A tryptophan on a β-strand sits at the centre of the binding site on the target, a DUF192 domain-containing protein from Hyphomicrobiales. An 84-residue minibinder surrounds this side chain with helices and a short C-terminal strand. All structures and binding effects described here are computed, and none is measured.

Target sequence: MRLAVDPAPLIARTAAGDVAFSVEVADERGEHSAGLMFRESMPDDRGMLFVFPATQLRAFWMMNTIMALDIIFIREDGTVANIVHGKPFSPEPLESAGPVRYVLELKDGTAAAKGIAPGVHLVHPRMTTAN

Starting binder sequence: SLGEREADEFGRRLAAAKSPDEVLAIHREIEETFPGESGRPMRRRVLAVQLQGRRPELTPEEIDRAFDSIERYESDGGAEMVFQ

The two are predicted to dock like this:
Amino acid sequence: MRLAVDPAPLIARTAAGDVAFSVEVADERGEHSAGLMFRESMPDDRGMLFVFPATQLRAFWMMNTIMALDIIFIREDGTVANIVHGKPFSPEPLESAGPVRYVLELKDGTAAAKGIAPGVHLVHPRMTTAN
Amino acid sequence: SLGEREADEFGRRLAAAKSPDEVLAIHREIEETFPGESGRPMRRRVLAVQLQGRRPELTPEEIDRAFDSIERYESDGGAEMVFQ
């Protein structure tokens, strides 16, 4: 699955400055399930932003994902809750540390390289409050 | 048994799948064939065959351990699972 790249960048406000990503936005159940399945590569300035209708505990399985990923769980206010590292075809659930509303998936290692860590504020027009 | 052969065939099909649409279609067939709580053991068998096909180096014990953790998570409730 390839979604259109959203025209607005996702901005991570790191301690070392702002970092921008171009994102595909997954905001429907089928898109959430498909995710980055079978995607063979992705540039380190690209990602997929998952937008869910509610804030709750979430877990991801990578049973069909062939690329290693950083999975970044994001609270309703846009702050990073925790980051998990998904390996290809791992069946183990990759869990949020608490209730989250958004997830950002990046190529494995990108979060560390760009200074994205728990507490960092991420900004995108699709990460609005539940209203 | 017939159910076990069907589960093994589903698992092989998932291990050979190459697109999201294909995976999602196979999962719909699995839910129709092995629905509800009574179908859970066969759905686990499907996933174990899929994983073995994708990761042939894993032992049966490693596969069982991975899926025991998923089953505990599903039965605890309260979290939304995202399959990808």
């Amino acid at each position: 699955m390839r979604l259109a790249v959203d025209p607005a960048p996702l901005i991570a406000r790191t301690a070392a400055g702002d970092v921008a990503f171009s994102v595909e936005v997954a905001d429907e159940r089928g898109e959430h399930s498909a995710g980055l399945m079978f995607r063979e590569s992705m540039p380190d300035d690209r990602g997929m932003l998952f937008v869910f209708p509610a804030t709750q505990l979430r877990a991801f399985w990578m049973m069909n994902t062939i690329m290693a990923l950083d999975i970044i769980f994001i609270r309703e206010d846009g702050t990073v809750a925790n980051i998990v590292h998904g390996k290809p075809f791992s069946p183990e659930p990759l869990e949020s540390a608490g209730p989250v509303r958004y997830v950002l998936e990046l190529k494995d290692g990108t979060a560390a390289a760009k200074g994205i860590a728990p507490g960092v504020h991420l900004v995108h027009p699709r990460m609005t409050t539940a209203n | 048994s017939l159910g076990e052969r069907e589960a093994d065939e589903f698992g092989r099909r998932l291990a050979a799948a190459k697109s999201p649409d294909e995976v999602l279609a196979i999962h719909r067939e699995i839910e129709e064939t092995f629905p509800g709580e009574s179908g859970r053991p066969m759905r686990r068998r499907v996933l174990a065959v899929q994983l073995q096909g994708r990761r042939p180096e894993l032992t049966p014990e490693e596969i069982d351990r991975a899926f025991d953790s998923i089953e505990r998570y599903e039965s605890d409730g309260g979290a939304e699972m995202v399959f990808q």

In the starting model, binder residues 80 to 84 form backbone hydrogen bonds along the target segment from L57 to N64, which includes the tryptophan, W61. The binder's second helix lies against target M37 and F38, while its third and fourth helices cover target W61, M63 and the loop from F89 to E95. Each variant is made from the best design so far, called the working design, and compared with it. Mutated positions always belong to the binder.

## Variant 1: positions 18 and 54

This variant combines K to W at position 18 with R to D at position 54. K18, in a loop, only grazes target F38, while R54, in the third helix, rests against target F89.

The interface is predicted to bind far worse, and both mutations are dropped. No reliable placement of the binder emerges, so contacts cannot explain the loss. A short, negative aspartate may be a poor partner for the F89 ring, or the tryptophan may crowd its surroundings, but the two effects cannot be separated.

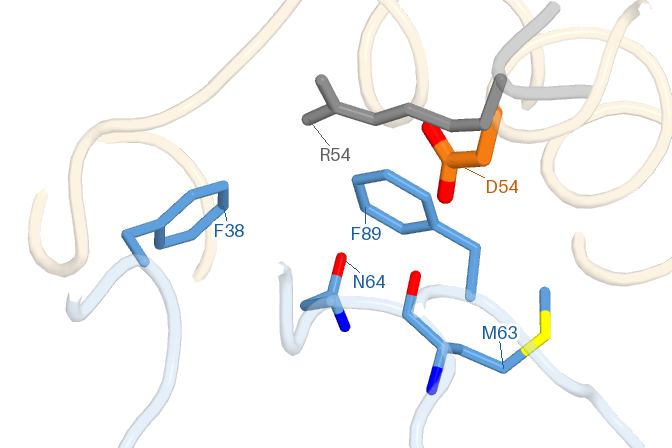
R to D at position 54, laid onto the earlier design's pose, with the old side chain gray, the new one orange and target F38, M63, N64 and F89 blue. Dashes in these pictures mark polar contacts in a single prediction; the description keeps to bonds found in a majority of the models.

## Variant 2: position 51

The mutation is L to V at position 51, in the third helix, where leucine contacts target P91.

Introduced into the binder, valine improves the predicted affinity, and this variant becomes the working design. V51 keeps P91 and also meets target W61 and M63. Elsewhere, binder R54 gains contact with M63, binder F67 reaches W61, and binder Y73 hydrogen-bonds to the backbone of target R58. The shorter side chain probably lets the helices settle closer to this hydrophobic patch.

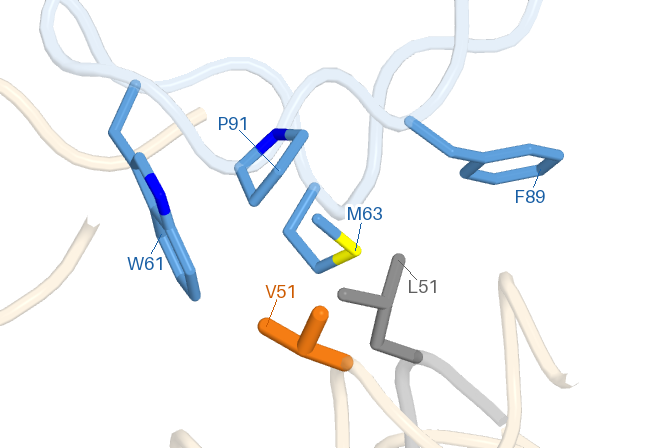
L to V at position 51, with target W61, M63, F89 and P91.

## Variant 3: positions 20 and 55

Here P to L at position 20 accompanies R to E at position 55. P20 begins the second helix and touches target M37 and F38. R55, in a loop, lies against target F89 and hydrogen-bonds to its backbone.

In the predictions, the pair appears to compromise binding severely, and it is set aside. The complex is too uncertain for contacts to be read. Losing proline may disturb the start of the helix, and glutamate cannot donate a side-chain hydrogen bond as arginine does. Either or both could be responsible.

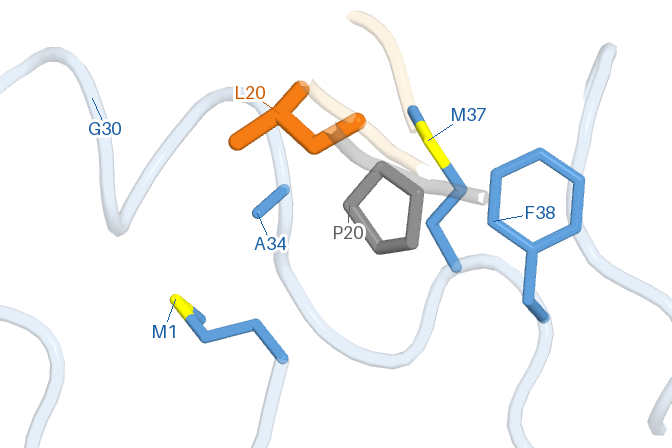
P to L at position 20, with target M1, G30, A34, M37 and F38.

## Variant 4: positions 67 and 82

The mutations are F to L at position 67 and V to I at position 82. F67, in the fourth helix, touches target W61. V82, in the strand, contacts target F52 and F60 and pairs its backbone with target A59 and W61.

If we introduce both, we see much tighter computed binding, and both enter the working design. L67 has no consistent target contact, I82 keeps the valine's partners, and binder G78 gains a backbone hydrogen bond with target L57. Binder Q50 loses contact with target M63. Isoleucine's extra carbon may better fill the space beside the two phenylalanines, although the gain cannot be assigned to either mutation alone.

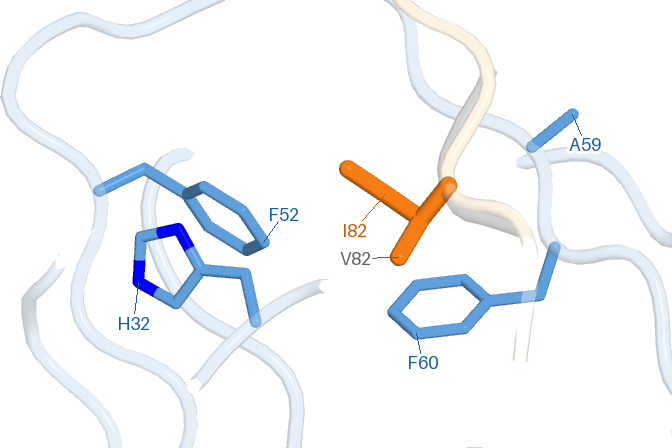
V to I at position 82, with target H32, F52, A59 and F60.

## Variant 5: positions 55 and 82

This variant pairs R to Q at position 55 with I to V at position 82. R55 contacts target F89 and bonds to its backbone, and I82 sits against target F52 and F60.

Assessed against the target, the variant is predicted to bind less strongly than the working design, which stays in place. Both new residues keep their predecessors' contacts, and binder Q50 regains target M63, so the contacts offer no clear explanation. The result fits a preference for isoleucine at position 82, but losing the arginine may also matter.

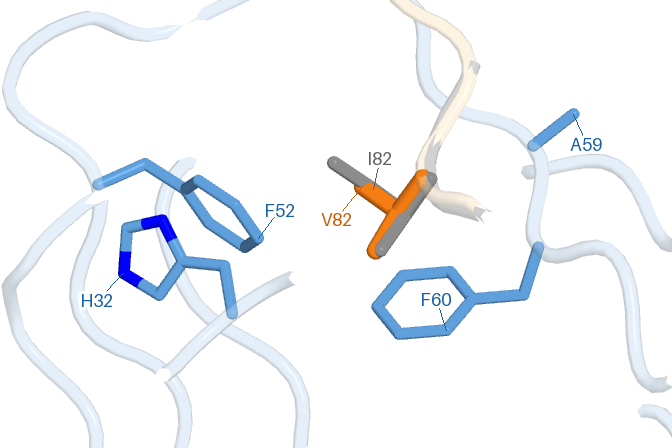
I to V at position 82, with target H32, F52, A59 and F60.

## Variant 6: position 80

The mutation is E to N at position 80, in the strand. In the working design, E80 forms salt bridges with target R29 and R58 and backbone hydrogen bonds with target L57 and A59.

The effect on this binder is to leave predicted affinity about unchanged, so E80 stays. N80 keeps the backbone pairing and, in place of the salt bridges, lies against R58 and hydrogen-bonds to it. Binder P20 gains target A34, while binder G78 loses its bond to L57. The negative charge seems dispensable when a polar substitute can still engage the arginine.

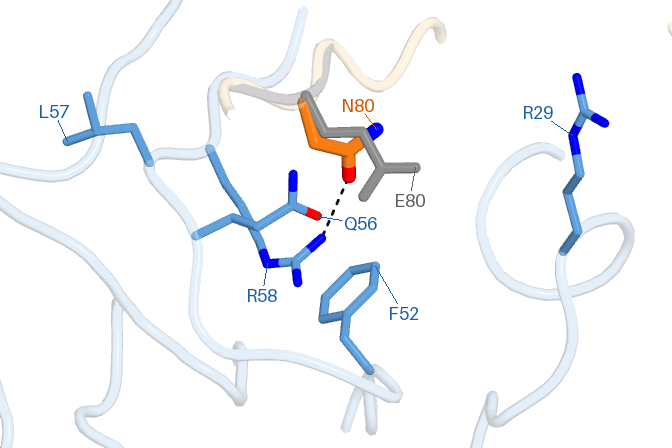
E to N at position 80, with target R29, F52, Q56, L57 and R58.

## Variant 7: positions 20 and 84

Here P to M at position 20 comes with Q to V at position 84. P20 touches target M1, M37 and F38. The terminal Q84 contacts target M37 and F60, makes backbone hydrogen bonds along target W61 to T65, and hydrogen-bonds to target E105.

For this variant, the modelled interface binds worse, and neither mutation is kept. M20 trades F38 for target A34. V84 retains F60 and touches target M62, but loses M37 and the bonds to M62, T65 and E105. Binder V51 also loses target P91. The missing hydrogen bonds are a plausible cause, though position 20 may contribute.

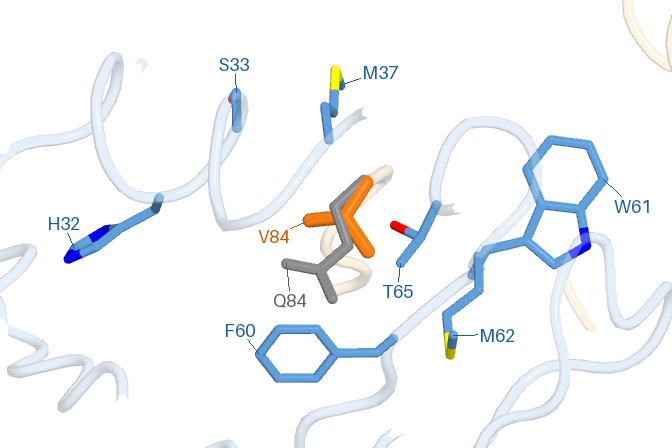
Q to V at position 84, with target residues including M37, F60, W61, M62 and T65.

## Variant 8: position 84

Q to L at position 84 replaces only the terminal glutamine, whose partners include target M37, F60, T65 and E105.

Placed in the binder, leucine gives a lower computed affinity, and Q84 is retained. L84 keeps F60 and the backbone bonds to target W61, M63 and N64, but loses M37 and the bonds to target M62, T65 and E105. New contacts by binder P20, Q50 and Y73 do not compensate. Leucine is close to glutamine in size, so the site probably favors a polar amide that can donate a hydrogen bond to E105.

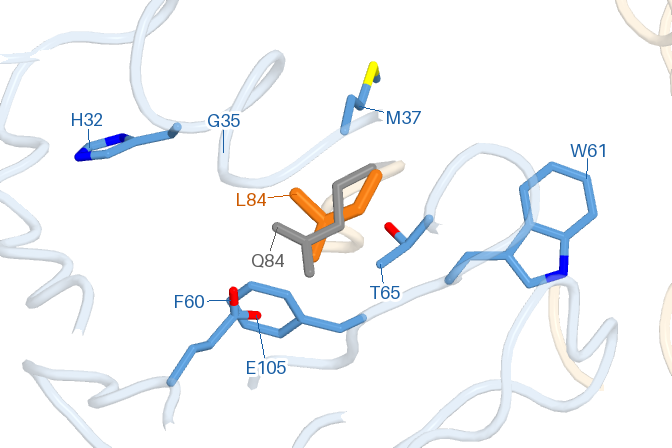
Q to L at position 84, with target residues including M37, F60, W61, T65 and E105.

## Variant 9: position 51

V to L at position 51 restores the starting residue where valine contacts target W61, M63 and P91.

According to the computation, the mutation appears to compromise binding greatly, and V51 stays. Leucine keeps M63 and P91 but loses W61. Binder Q50 regains M63, and the backbone bond between binder G78 and target L57 disappears. Together with variant 2, this suggests that the longer side chain props the helix away from the tryptophan.

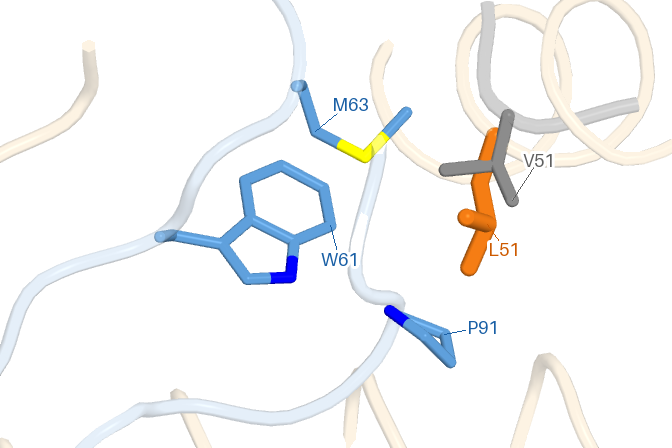
V to L at position 51, with target W61, M63 and P91.

## Variant 10: position 23

The mutation is V to F at position 23, in the second helix, where valine nestles against target M37, F38 and N64.

With phenylalanine introduced, we see looser predicted binding, and the variant is discarded. F23 keeps M37 and N64 but loses F38, and binder A79 loses target L57. The ring is probably too bulky for this spot and shifts the binder instead of pairing with the target's phenylalanine.

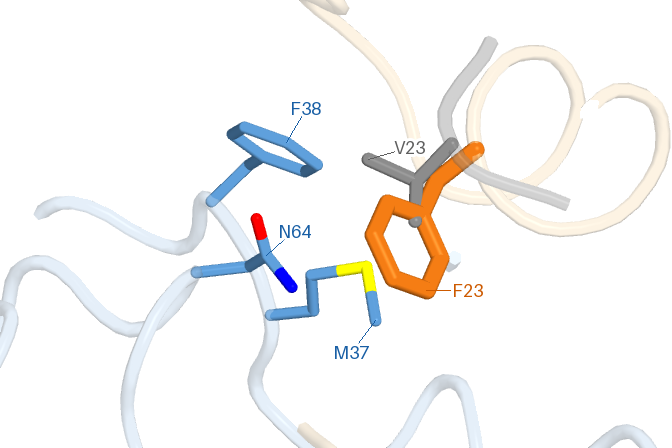
V to F at position 23, with target M37, F38 and N64.

## Variant 11: position 18

K to Q at position 18 removes a positive charge from a loop that makes only marginal contact with target F38.

The variant is predicted to bind about as strongly as the working design, which is unchanged. Q18 is just as peripheral, and binder A79 loses target L57 at no evident cost. The lysine's charge seems to contribute little at this edge of the interface.

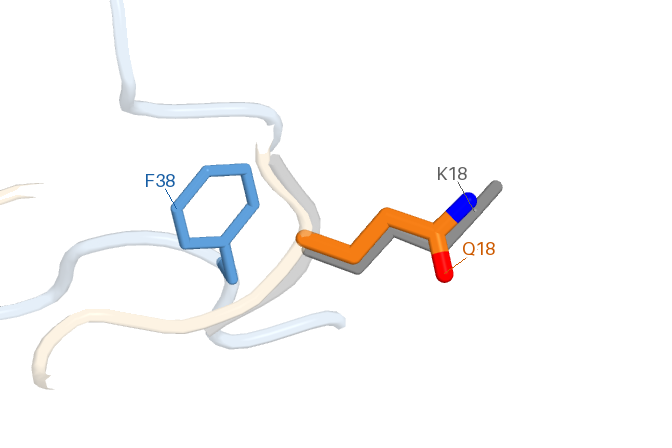
K to Q at position 18, with target F38.

## Variant 12: position 73

The mutation is Y to I at position 73, in the fourth helix. The tyrosine lies across target L57, R58, A59 and E95 and hydrogen-bonds to the backbone of R58 and A59.

In this binder, the mutation raises predicted affinity, and it joins the working design. I73 contacts target A59, P93 and E95, and binder Q50 gains target W61. A compact aliphatic side chain may fit between the target's strand and loop well enough to outweigh the lost hydrogen bonds, which can add little net stability when they merely replace bonds to water.

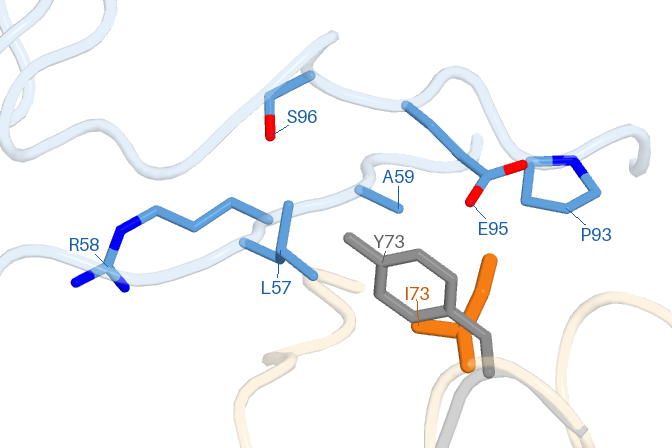
Y to I at position 73, with target L57, R58, A59, P93, E95 and S96.

## Variant 13: position 18

K to Q at position 18 is now made in the design carrying I73, where the lysine still only brushes target F38.

The modelled interface binds essentially no differently, and K18 remains. Glutamine makes the same glancing contact and no other contact changes, which supports the reading of variant 11.

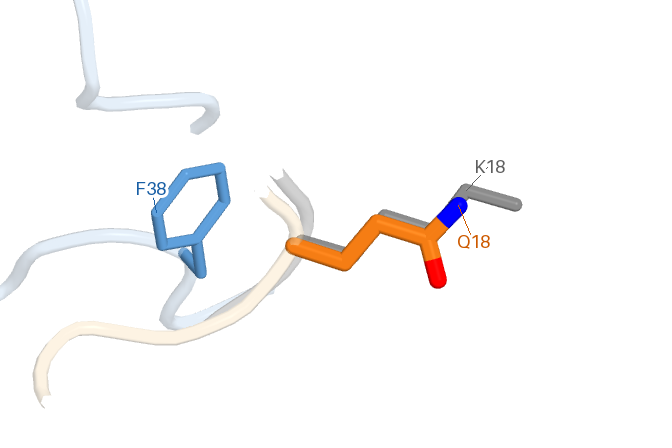
K to Q at position 18, beside target F38.

## Variant 14: position 70

The mutation is I to K at position 70, in the fourth helix, where isoleucine touches target W61 and P93.

Once in the binder, lysine reduces the expected affinity, and it is not kept. K70 still reaches W61 but loses P93. Binder Q50 and V51 both lose W61, and binder G78 loses its bond to target L57. A flexible, charged side chain probably disrupts the hydrophobic cluster around the tryptophan.

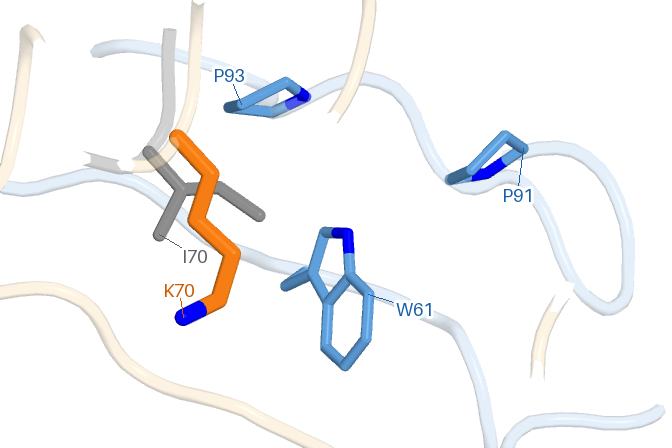
I to K at position 70, with target W61, P91 and P93.

## Variant 15: position 19

S to I at position 19 changes the loop residue just before the second helix. The serine scarcely reaches target F38.

In the computation, this mutation appears to compromise binding severely, so S19 stays. There is no dependable model of the complex, and the serine's faint contact does not explain the loss. Serine before a proline often caps a helix by hydrogen-bonding to its first turn. Isoleucine cannot do so and may unsettle the helix that presents binder P20 and V23.

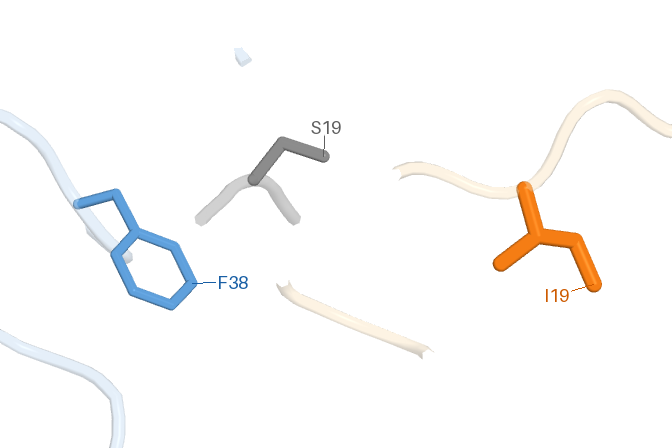
S to I at position 19, laid onto the earlier design's pose, with target F38.

## Variant 16: position 83

The mutation is F to K at position 83, in the strand, where phenylalanine leans on target W61.

If we introduce lysine here, predicted binding holds about steady, and the working design keeps F83. K83 also contacts W61, although binder Q50 no longer does. In contrast to position 70, this position may let lysine lay its carbon chain on the ring while keeping its charge in water.

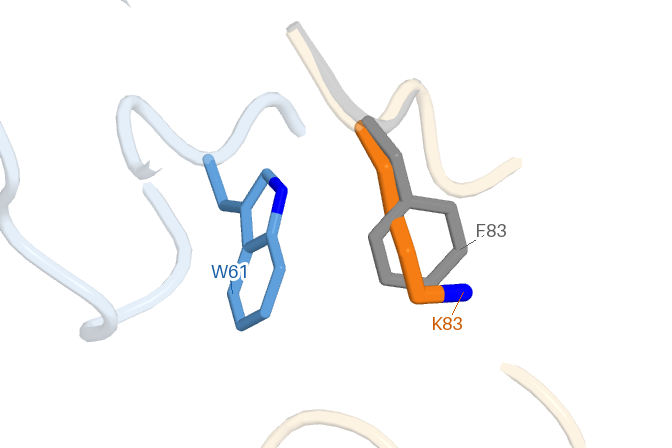
F to K at position 83, with target W61.

## Variant 17: position 78

G to T at position 78 adds a side chain to the loop before the strand, where glycine forms a backbone hydrogen bond with target L57.

The variant is computed to bind about as strongly as the working design and is not adopted. T78 loses the bond and only skims target Q56 and L57. That bond, which comes and goes in earlier variants, therefore seems to matter little by itself.

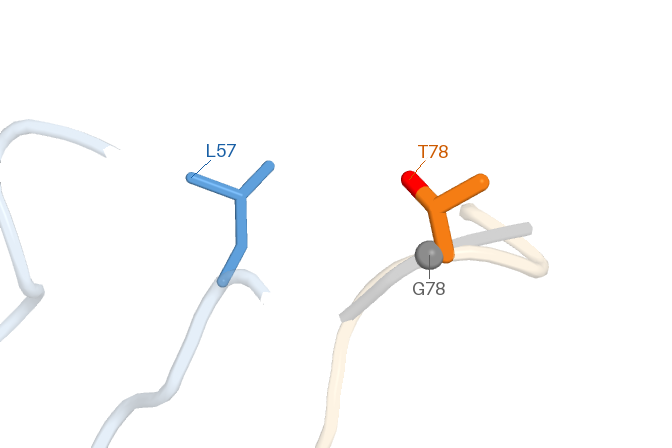
G to T at position 78, with target L57.

## The resulting design

The best design is variant 12, which is predicted to bind far better than the start, with a confidently modelled interface. It carries L to V at position 51, F to L at position 67, Y to I at position 73 and V to I at position 82.

Final binder sequence: SLGEREADEFGRRLAAAKSPDEVLAIHREIEETFPGESGRPMRRRVLAVQVQGRRPELTPEEIDRALDSIERIESDGGAEMIFQ

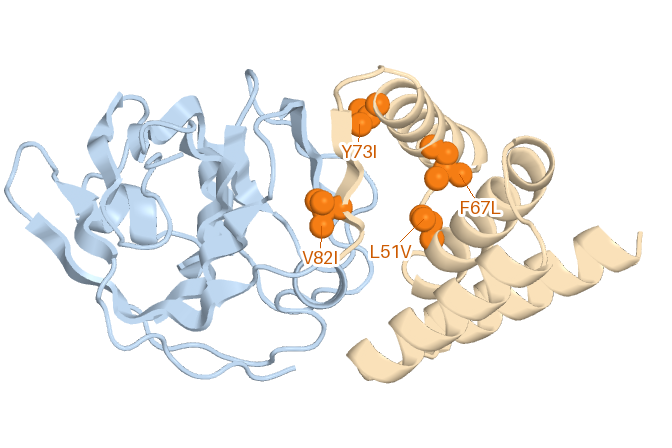
The final complex, with the target pale blue, the binder pale orange and the side chains that differ from the start as orange spheres.

For this target, the predictions favor a binder strand that pairs with the backbone from target L57 to N64. On that segment they favor glutamine at position 84 to bond with target E105, and probably isoleucine at position 82 against target F52 and F60, although that position is never varied alone. Around target W61, P91 and P93, they favor compact, β-branched hydrophobic side chains, namely binder V51, I70 and I73. The best design also keeps binder P20 and V23 against target M37 and F38, and binder R54 and R55 against target F89, though the evidence for positions 20, 54 and 55 comes only from paired mutations.

The binder tolerates glutamine at position 18, threonine at 78, asparagine at 80 and lysine at 83. The predictions argue against extra bulk at positions 23 and 51, a positive charge at 70, a hydrophobic residue at 84, and loss of the likely helix cap at 19.